# Fitting a minibinder to a charged site on polynucleotide kinase

This site on polynucleotide kinase from Hyphomicrobiales posed a problem of mixed chemistry. Its helices and loops presented acidic, basic and nonpolar side chains, so a binder had to cover greasy surface while giving nearby charges a substitute for the water they lost. All structures and binding effects here were computed, so read them as predictions rather than measurements.

Target sequence: MNMQAGADARIIYLDVDGVVTTVAYQRQAGRDRLNPVQVARVAALVREFDARVVVSSTWRVDDCRPTLIEAGLPETCFHPDWRTAILPTSRDAETGAMRPAEQAGRGDEISEHATRNRITRYLILDDVEVGPAHAGRHVRPMAECGLSEADGILARRLLAGMADAPPRMGRAGTVPSSVDLRSRRD

Starting minibinder, 67 residues: MTIPEAVEELAGDPDGDVEEIIDRIMERLPDERDRIRFWRALRRLQASSPSDKVLEAIFYLKANGVR

The predicted pose of the binder on its target:
Amino acid sequence: MNMQAGADARIIYLDVDGVVTTVAYQRQAGRDRLNPVQVARVAALVREFDARVVVSSTWRVDDCRPTLIEAGLPETCFHPDWRTAILPTSRDAETGAMRPAEQAGRGDEISEHATRNRITRYLILDDVEVGPAHAGRHVRPMAECGLSEADGILARRLLAGMADAPPRMGRAGTVPSSVDLRSRRD
Amino acid sequence: MTIPEAVEELAGDPDGDVEEIIDRIMERLPDERDRIRFWRALRRLQASSPSDKVLEAIFYLKANGVR
């Protein structure tokens, strides 16, 4: 239904563990339970910015969207390509051990998804490092706490800064295309 | 190899070296999706029956690119 929105919408790349659930929460609330307060913070961002969600979590190995919806995400919030791909891991051919500096990571999977879908306006909610290619686009909760109120405020500010900037050109320069020359305000 | 078999191979060898066991399991779980499912099964086991060995396996799998 929202095919056009996926091409031009603000995207939230959403991790689950350490963001909208924690070990502590699940020990109290039960196996695979999501924290509805933290999900509500994501839902508020979705509603404010008409954003679409792409899942970038180990939970994406199976269809986790019903669980996220039950916990409070809007049913229609998911991007048509709702999850990042699981990229192959570089490994030592003899031992199978990974080479740390050459490992594909969470940030590479997000970059692949964003490139393939021509996404230019996105935020990452993830408790792990995603790399310098995503600088200024990452809110990183403390894994033992998950998404905090302060994290939500920062996420809102970053998403708001992705709105179209007024054209910076005066009468002296070439008219920029509306897509390629829009500036972000931070 | 099934995910329950993989879990049992780790949990059923209390004296074995965790990294060696995990490397052998990974050879028999070449699909990255099955590796993620294995990791998630270990996380669930750790929540219900905490174990230093399972925790070490969880960290080792994450260091080896499960994400």
């Amino acid at each position: 239904m929202n095919m056009q929105a996926g091409a031009d919408a603000r995207i939230i790349y959403l991790d689950v563990d350490g963001v909208v659930t924690t070990v502590a929460y699940q020990r109290q609330a039960g196996r695979d339970r999501l924290n509805p307060v933290q999900v509500a913070r994501v839902a508020a961002l979705v509603r404010e910015f008409d954003a679409r969600v792409v899942v970038s979590s180990t939970w994406r190995v199976d269809d986790c969207r019903p669980t996220l919806i039950e916990a409070g995400l809007p049913e229609t919030c998911f991007h048509p390509d709702w999850r990042t791909a699981i990229l192959p891991t570089s490994r030592d051919a003899e031992t199978g051990a990974m080479r740390p500096a050459e490992q594909a990571g969470r940030g590479d999977e997000i970059s692949e998804h964003a490139t393939r879908n021509r996404i230019t306006r996105y935020l990452i909610l993830d408790d792990v490092e995603v790399g310098p290619a995503h600088a200024g686009r990452h809110v990183r909760p403390m894994a033992e706490c998950g998404l905090s109120e302060a994290d939500g405020i920062l996420a809102r500010r970053l998403l708001a800064g992705m709105a179209d900037a007024p054209p910076r050109m005066g009468r002296a320069g070439t008219v920029p295309s509306s897509v390629d020359l829009r500036s972000r305000r931070d | 190899m099934t995910i329950p078999e993989a879990v049992e191979e780790l949990a059923g060898d209390p004296d074995g070296d965790v990294e060696e066991i995990i490397d052998r399991i990974m050879e028999r779980l070449p699909d990255e999706r099955d590796r993620i499912r294995f990791w998630r099964a270990l996380r669930r086991l750790q929540a219900s029956s905490p174990s230093d060995k399972v925790l070490e396996a969880i960290f080792y799998l994450k260091a080896n690119g499960v994400r």

A script chose the replacements, all in the binder. Each variant was built on the running best and compared with it.

## 1. R33F and R40Y

With R33F and R40Y, the binder was predicted to bind far more weakly than the starting design. Both arginines sat in its third helix: Arg33 lay against target Val61 and Ile86, while Arg40 formed a salt bridge with target Asp32 and rested on Thr58 and Trp59. Aromatic rings can supply packing but no positive charge, which may have mattered. The variant had no reliable pose in which to check this, and it was dropped.

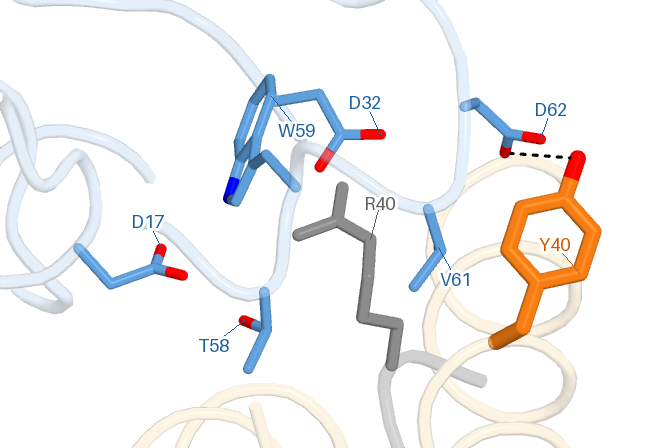
R40Y near target Asp32, Thr58 and Trp59, with the old side chain in gray, the new one in orange and target residues in blue. Throughout, dashed lines are the polar contacts of just the one model drawn; the text counts only contacts that most of the models share.

## 2. R40E and A63L

Combining R40E with A63L gave much weaker predicted binding, so the starting design stayed. Glutamate reversed the charge that had paired with target Asp32, plausibly turning attraction into repulsion. Binder Ala63, in the fourth helix, had only grazed target Gln103. The modelled placement was too uncertain to show whether leucine fitted there.

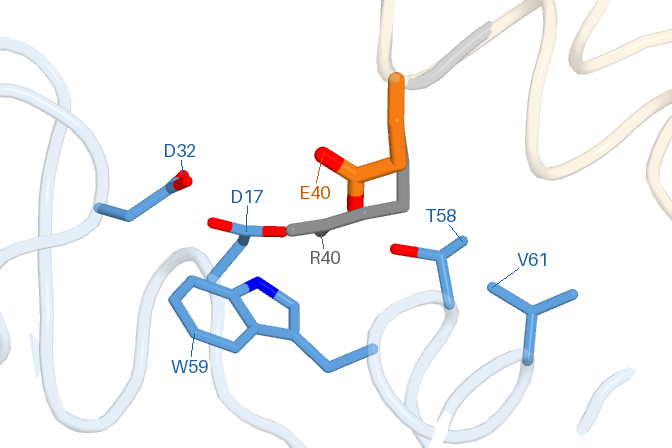
R40E, with the variant laid onto the earlier pose beside target Asp32, Thr58 and Trp59.

## 3. R33K and I36F

The variant carrying R33K and I36F was predicted to bind more weakly and was not kept. Binder Lys33 lost arginine's hold on target Val61 and Ile86, while Phe36 met the same target residues as isoleucine had: Thr58, Val61 and Ile86. The binder shifted, perhaps to accommodate the larger ring. Its Arg37 left target Val61 and Asp62, and new salt bridges, from binder Arg40 to target Asp62 and binder Arg43 to target Asp32, apparently did not compensate.

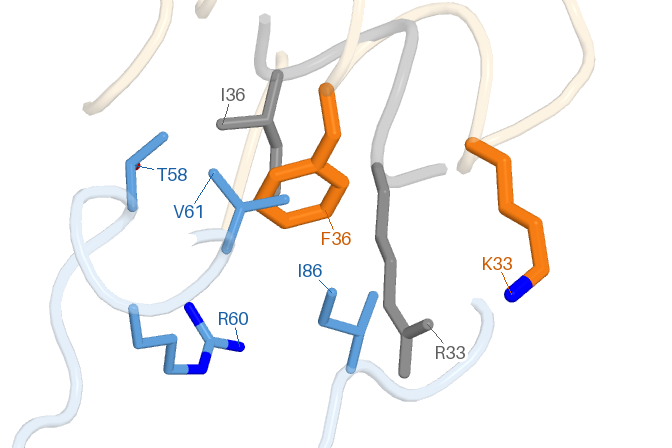
I36F and R33K with target Thr58, Arg60, Val61 and Ile86.

## 4. R40Y and A63S

Predicted binding was far weaker with R40Y and A63S, and neither was retained. Serine was a small change at a position that had scarcely reached target Gln103. Losing the salt bridge from binder Arg40 to target Asp32 therefore seemed the likelier cause, although no dependable pose emerged.

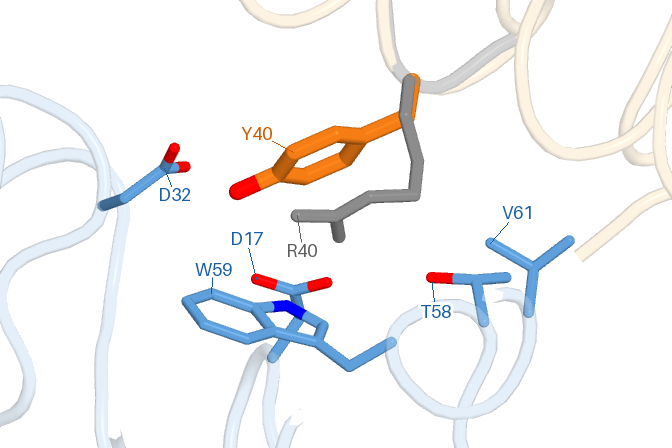
R40Y superimposed on the earlier pose, near target Asp32, Thr58 and Trp59.

## 5. R40Y, N64V and R67T

Together, R40Y, N64V and R67T produced a binder predicted to bind far more weakly, leaving the running best unchanged. Binder Asn64 had rested on target Met98. The terminal Arg67 had formed a salt bridge with target Glu109, hydrogen-bonded to Arg60, Thr89 and the Leu87 backbone, and lain against Ala104 and Gly105. A short, neutral threonine probably could not span that network, but Arg40 was gone too, and the variant could not be placed with confidence.

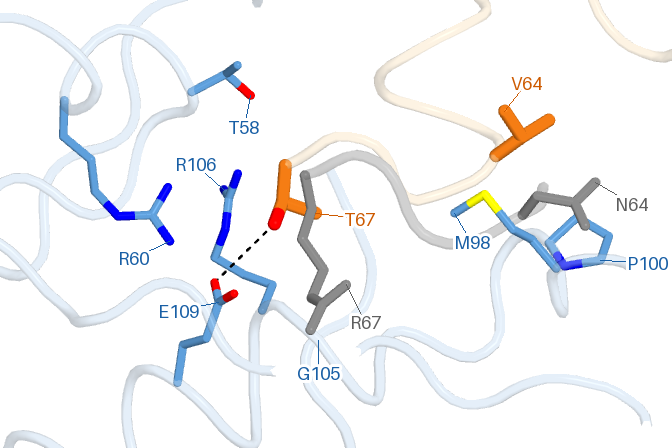
R67T and N64V among target Arg60, Met98, Gly105 and Glu109.

## 6. R43P and R44H

The neighboring replacements R43P and R44H weakened predicted binding and were discarded. Binder Arg43 had only brushed target Asp17 and Val23, whereas Arg44 had leaned on target Arg31 and paired with Asp32. Histidine is shorter and mostly neutral, and proline within a helix removes a backbone hydrogen bond. Either could have contributed, and the new pose was too uncertain to tell.

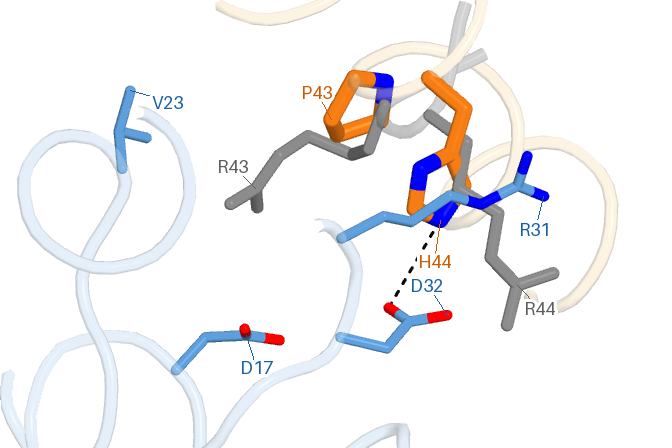
R44H and R43P beside target Asp17, Val23, Arg31 and Asp32.

## 7. R40T and R67Y

A binder with R40T and R67Y was predicted to bind much more weakly and was set aside. It lacked the charges that had paired with target Asp32 and Glu109, and it had no trustworthy pose. Hydroxyl groups can hydrogen-bond to carboxylates, but here they seemed poor substitutes for arginine.

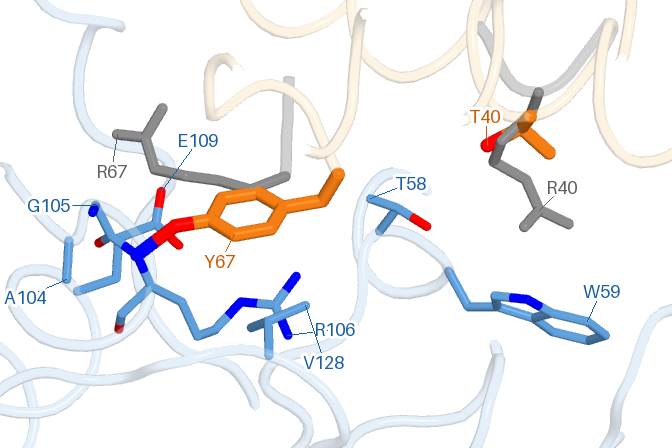
R67Y and R40T with target Thr58, Trp59, Gly105 and Glu109.

## 8. R40K, A47E and R67S

R40K, A47E and R67S led to far weaker predicted binding, so the starting design remained the running best. Lysine preserved the charge facing target Asp32, but serine removed the one facing Glu109. Binder Ala47 had used its backbone to hydrogen-bond to target Arg27, which glutamate could in principle also do. With simultaneous changes and no reliable pose, the adequacy of lysine stayed unresolved.

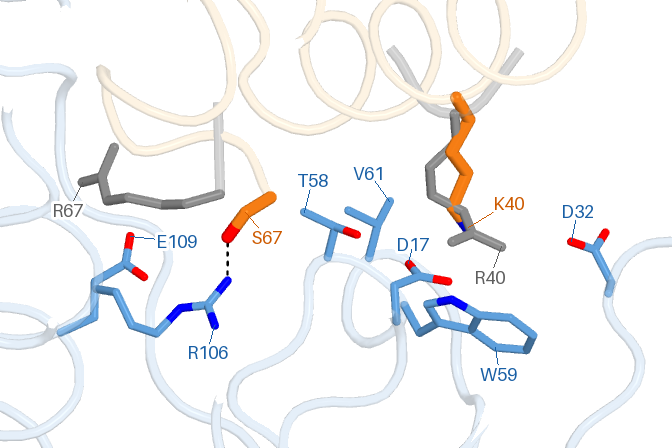
R67S and R40K near target Asp32, Trp59, Arg106 and Glu109.

## 9. M26F and A47V

With M26F and A47V, the binder was predicted to bind far more tightly and became the running best. Val47, late in its third helix, kept the backbone hydrogen bond to target Arg27 and added packing against Val23, Gln26 and Arg27. The backbone of binder Gln46 also bonded to target Arg27, while binder Glu32 left target Ile86.

Valine probably covered surface that alanine was too small to reach, since even glutamine and arginine offer nonpolar stems. Phe26, in the binder's second helix, made no consistent target contact, though an effect through the fold could not be excluded.

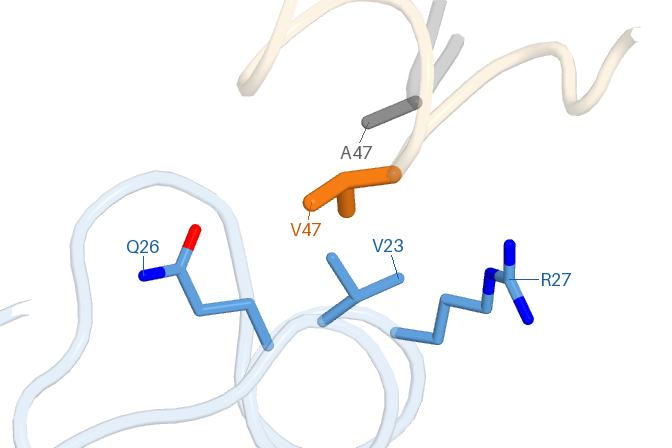
A47V beside target Val23, Gln26 and Arg27.

## 10. R37P and K62V

Introducing R37P and K62V made predicted binding much weaker than for variant 9, which stayed in place. Binder Arg37 had covered target Val61 and formed a salt bridge with Asp62, and binder Lys62 had paired with target Asp127. Both charges were removed, and proline may also have distorted the third helix. The new contacts could not be established.

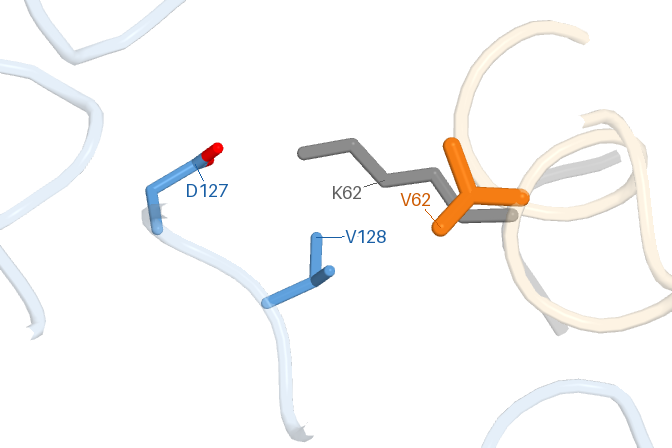
K62V, with the variant laid onto the earlier pose near target Asp127 and Val128.

## 11. E32Q, R44Y and P50D

The combination of E32Q, R44Y and P50D was predicted to bind far more weakly and was not carried forward. Binder Gln32 rested on target Ile86, giving up glutamate's hydrogen bonds to Thr89. Binder Tyr44 offered target Asp32 a hydrogen bond in place of a salt bridge, possibly a costly exchange. In the following loop, binder Asp50 gained a salt bridge with target Arg27, but this did not rescue the variant.

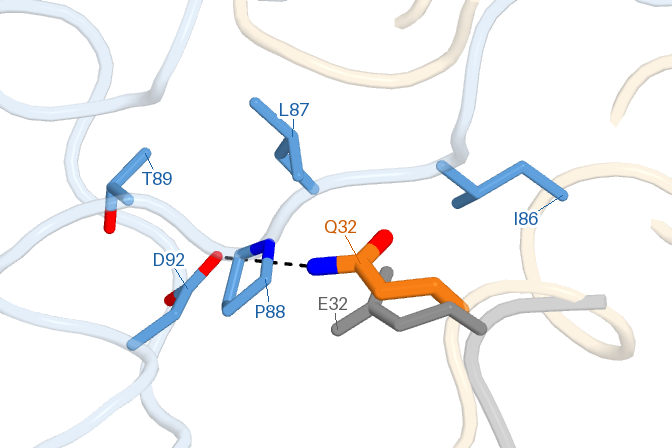
E32Q with target Ile86, Pro88 and Thr89.

## 12. S48E, P50D and N64K

S48E, P50D and N64K tightened predicted binding relative to variant 9, and all were carried forward. Binder Ser48 had lacked a steady partner, whereas Glu48 formed a salt bridge with target Arg31. Binder Asp50 paired with target Arg27, where proline had merely packed, and the binder's Ser49 backbone bonded to that arginine too.

Binder Lys64 gave up asparagine's packing on target Met98 and only skimmed Thr89 and Arg91. Matching acids to the target's arginines thus seemed the best explanation, although no replacement was isolated.

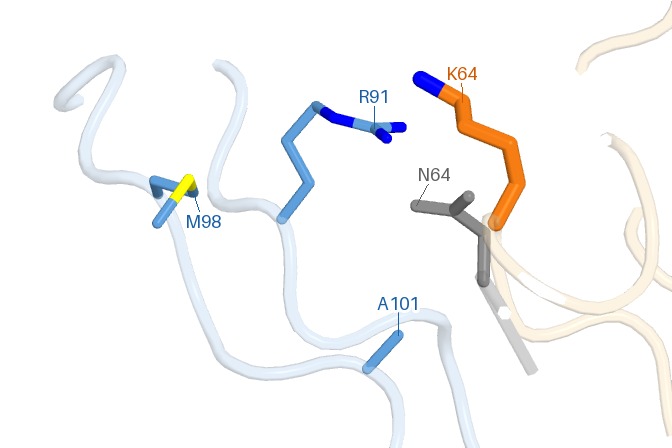
N64K near target Arg91, Met98 and Ala101.

## 13. R37H and K64N

After R37H and the reversion K64N, the binder was predicted to bind far more weakly than variant 12, so both were dropped. Binder His37 lost the salt bridge to target Asp62 and hardly reached Val61, while Asn64 only grazed target Met98. The pose shifted, bringing binder Arg40 to target Asp62 and breaking the bridge between binder Asp50 and target Arg27. Losing arginine's reach and charge may therefore have disturbed distant contacts too.

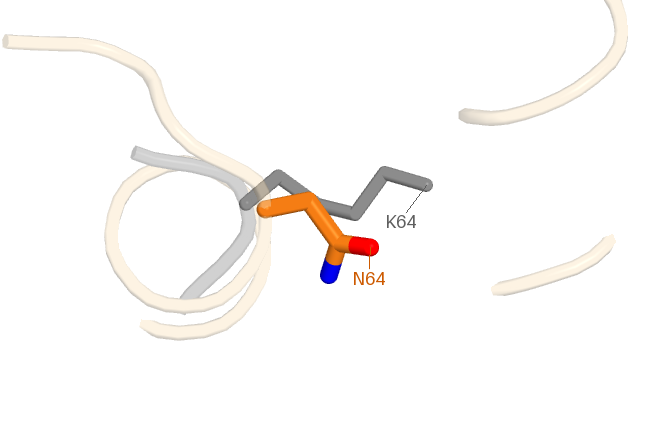
K64N, with the old binder laid onto the new pose and no target residue close enough to draw.

## 14. R40F and K64E

Much weaker binding was predicted for R40F with K64E, and variant 12 remained the running best. Binder Phe40 still lay against target Trp59 but lost Thr58 and the Asp32 salt bridge. Binder Glu64 made only glancing contact with target Met98, yet nearby binder Arg67 lost its bridge to target Glu109 and its hydrogen bond to the Leu87 backbone. The cost could have arisen in either region.

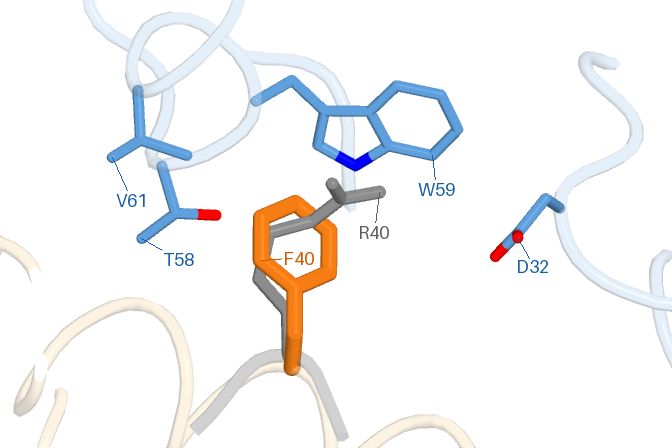
R40F among target Asp32, Thr58, Trp59 and Val61.

## 15. E32P and R43K

The variant with E32P and R43K was predicted to bind more tightly and replaced variant 12 as the running best. Binder Pro32 traded hydrogen bonds to target Thr89 for nonpolar contact with Ile86. It sat near the start of the third helix, where proline is generally well tolerated. Binder Lys43 only brushed target Val23, and binder Val47 lost its packing there. Proline's fit offered a plausible explanation, but its effect could not be separated from lysine's.

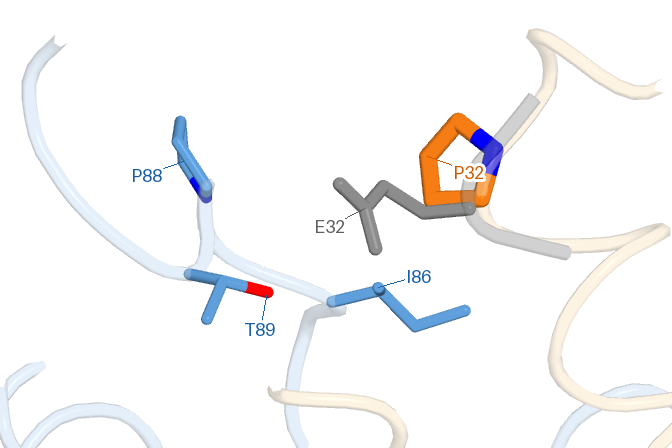
E32P beside target Ile86, Pro88 and Thr89.

## 16. R37E, R40Y and E48D

With R37E, R40Y and E48D, predicted binding was far weaker than for variant 15, and none was kept. The binder adopted a different pose. Its Glu37 had no steady partner, consistent with repulsion from target Asp62, and its Tyr40 hydrogen-bonded to that aspartate instead of covering target Thr58 and Trp59. Binder Asp48 lost the salt bridge to target Arg31, perhaps through shorter reach or the changed pose.

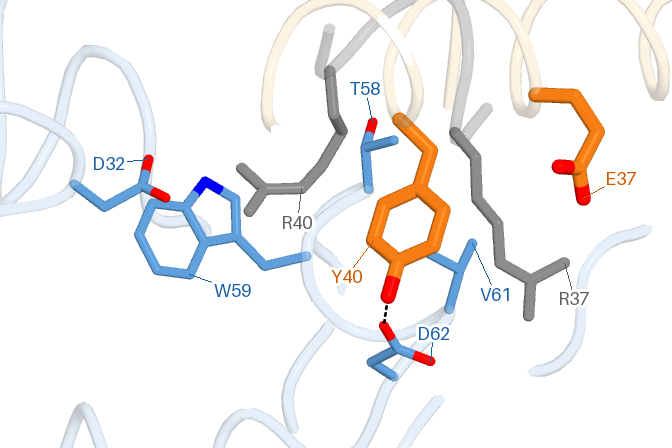
R40Y and R37E with target Thr58, Trp59, Val61 and Asp62.

## The final design and what this target wants

Variant 15 was the best overall, with a confidently modelled interface, and was predicted to bind far more tightly than the start. It carried M26F, E32P, R43K, A47V, S48E, P50D and N64K.

Final sequence: MTIPEAVEELAGDPDGDVEEIIDRIFERLPDPRDRIRFWRALKRLQVESDSDKVLEAIFYLKAKGVR

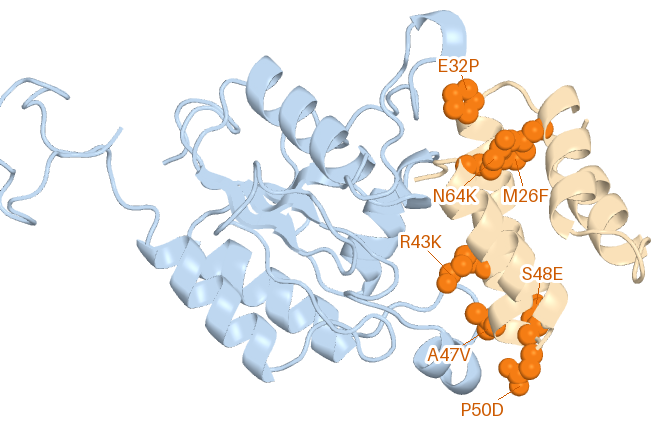
The whole final complex, with the target in pale blue, the binder in pale orange and side chains that differ from the start as orange spheres.

The predictions favored arginines at binder positions 37, 44 and 67, paired with target Asp62, Asp32 and Glu109 respectively. They also favored binder Arg40, which in the final model lay on target Thr58 and Trp59 without its earlier salt bridge, suggesting that its shape mattered as well as its charge. Every variant replacing one of these arginines fared worse, though always with other replacements present.

For packing, the favored design used compact nonpolar side chains: Pro32 against target Ile86, Ile36 against target Thr58, Val61 and Ile86, and Val47 against target Gln26 and Arg27. Binder Arg33 and Trp39 added cover on target Val61 and Thr58 respectively. Target Arg31 and Arg27 were best matched by binder Glu48 and Asp50, with the binder backbone at 46, 47 and 49 also hydrogen-bonding to target Arg27.

The predictions argued against swapping the key arginines for neutral or acidic residues and, more tentatively, against a bulky ring at binder position 36, a shorter acid at 48, or proline in the middle of the third helix.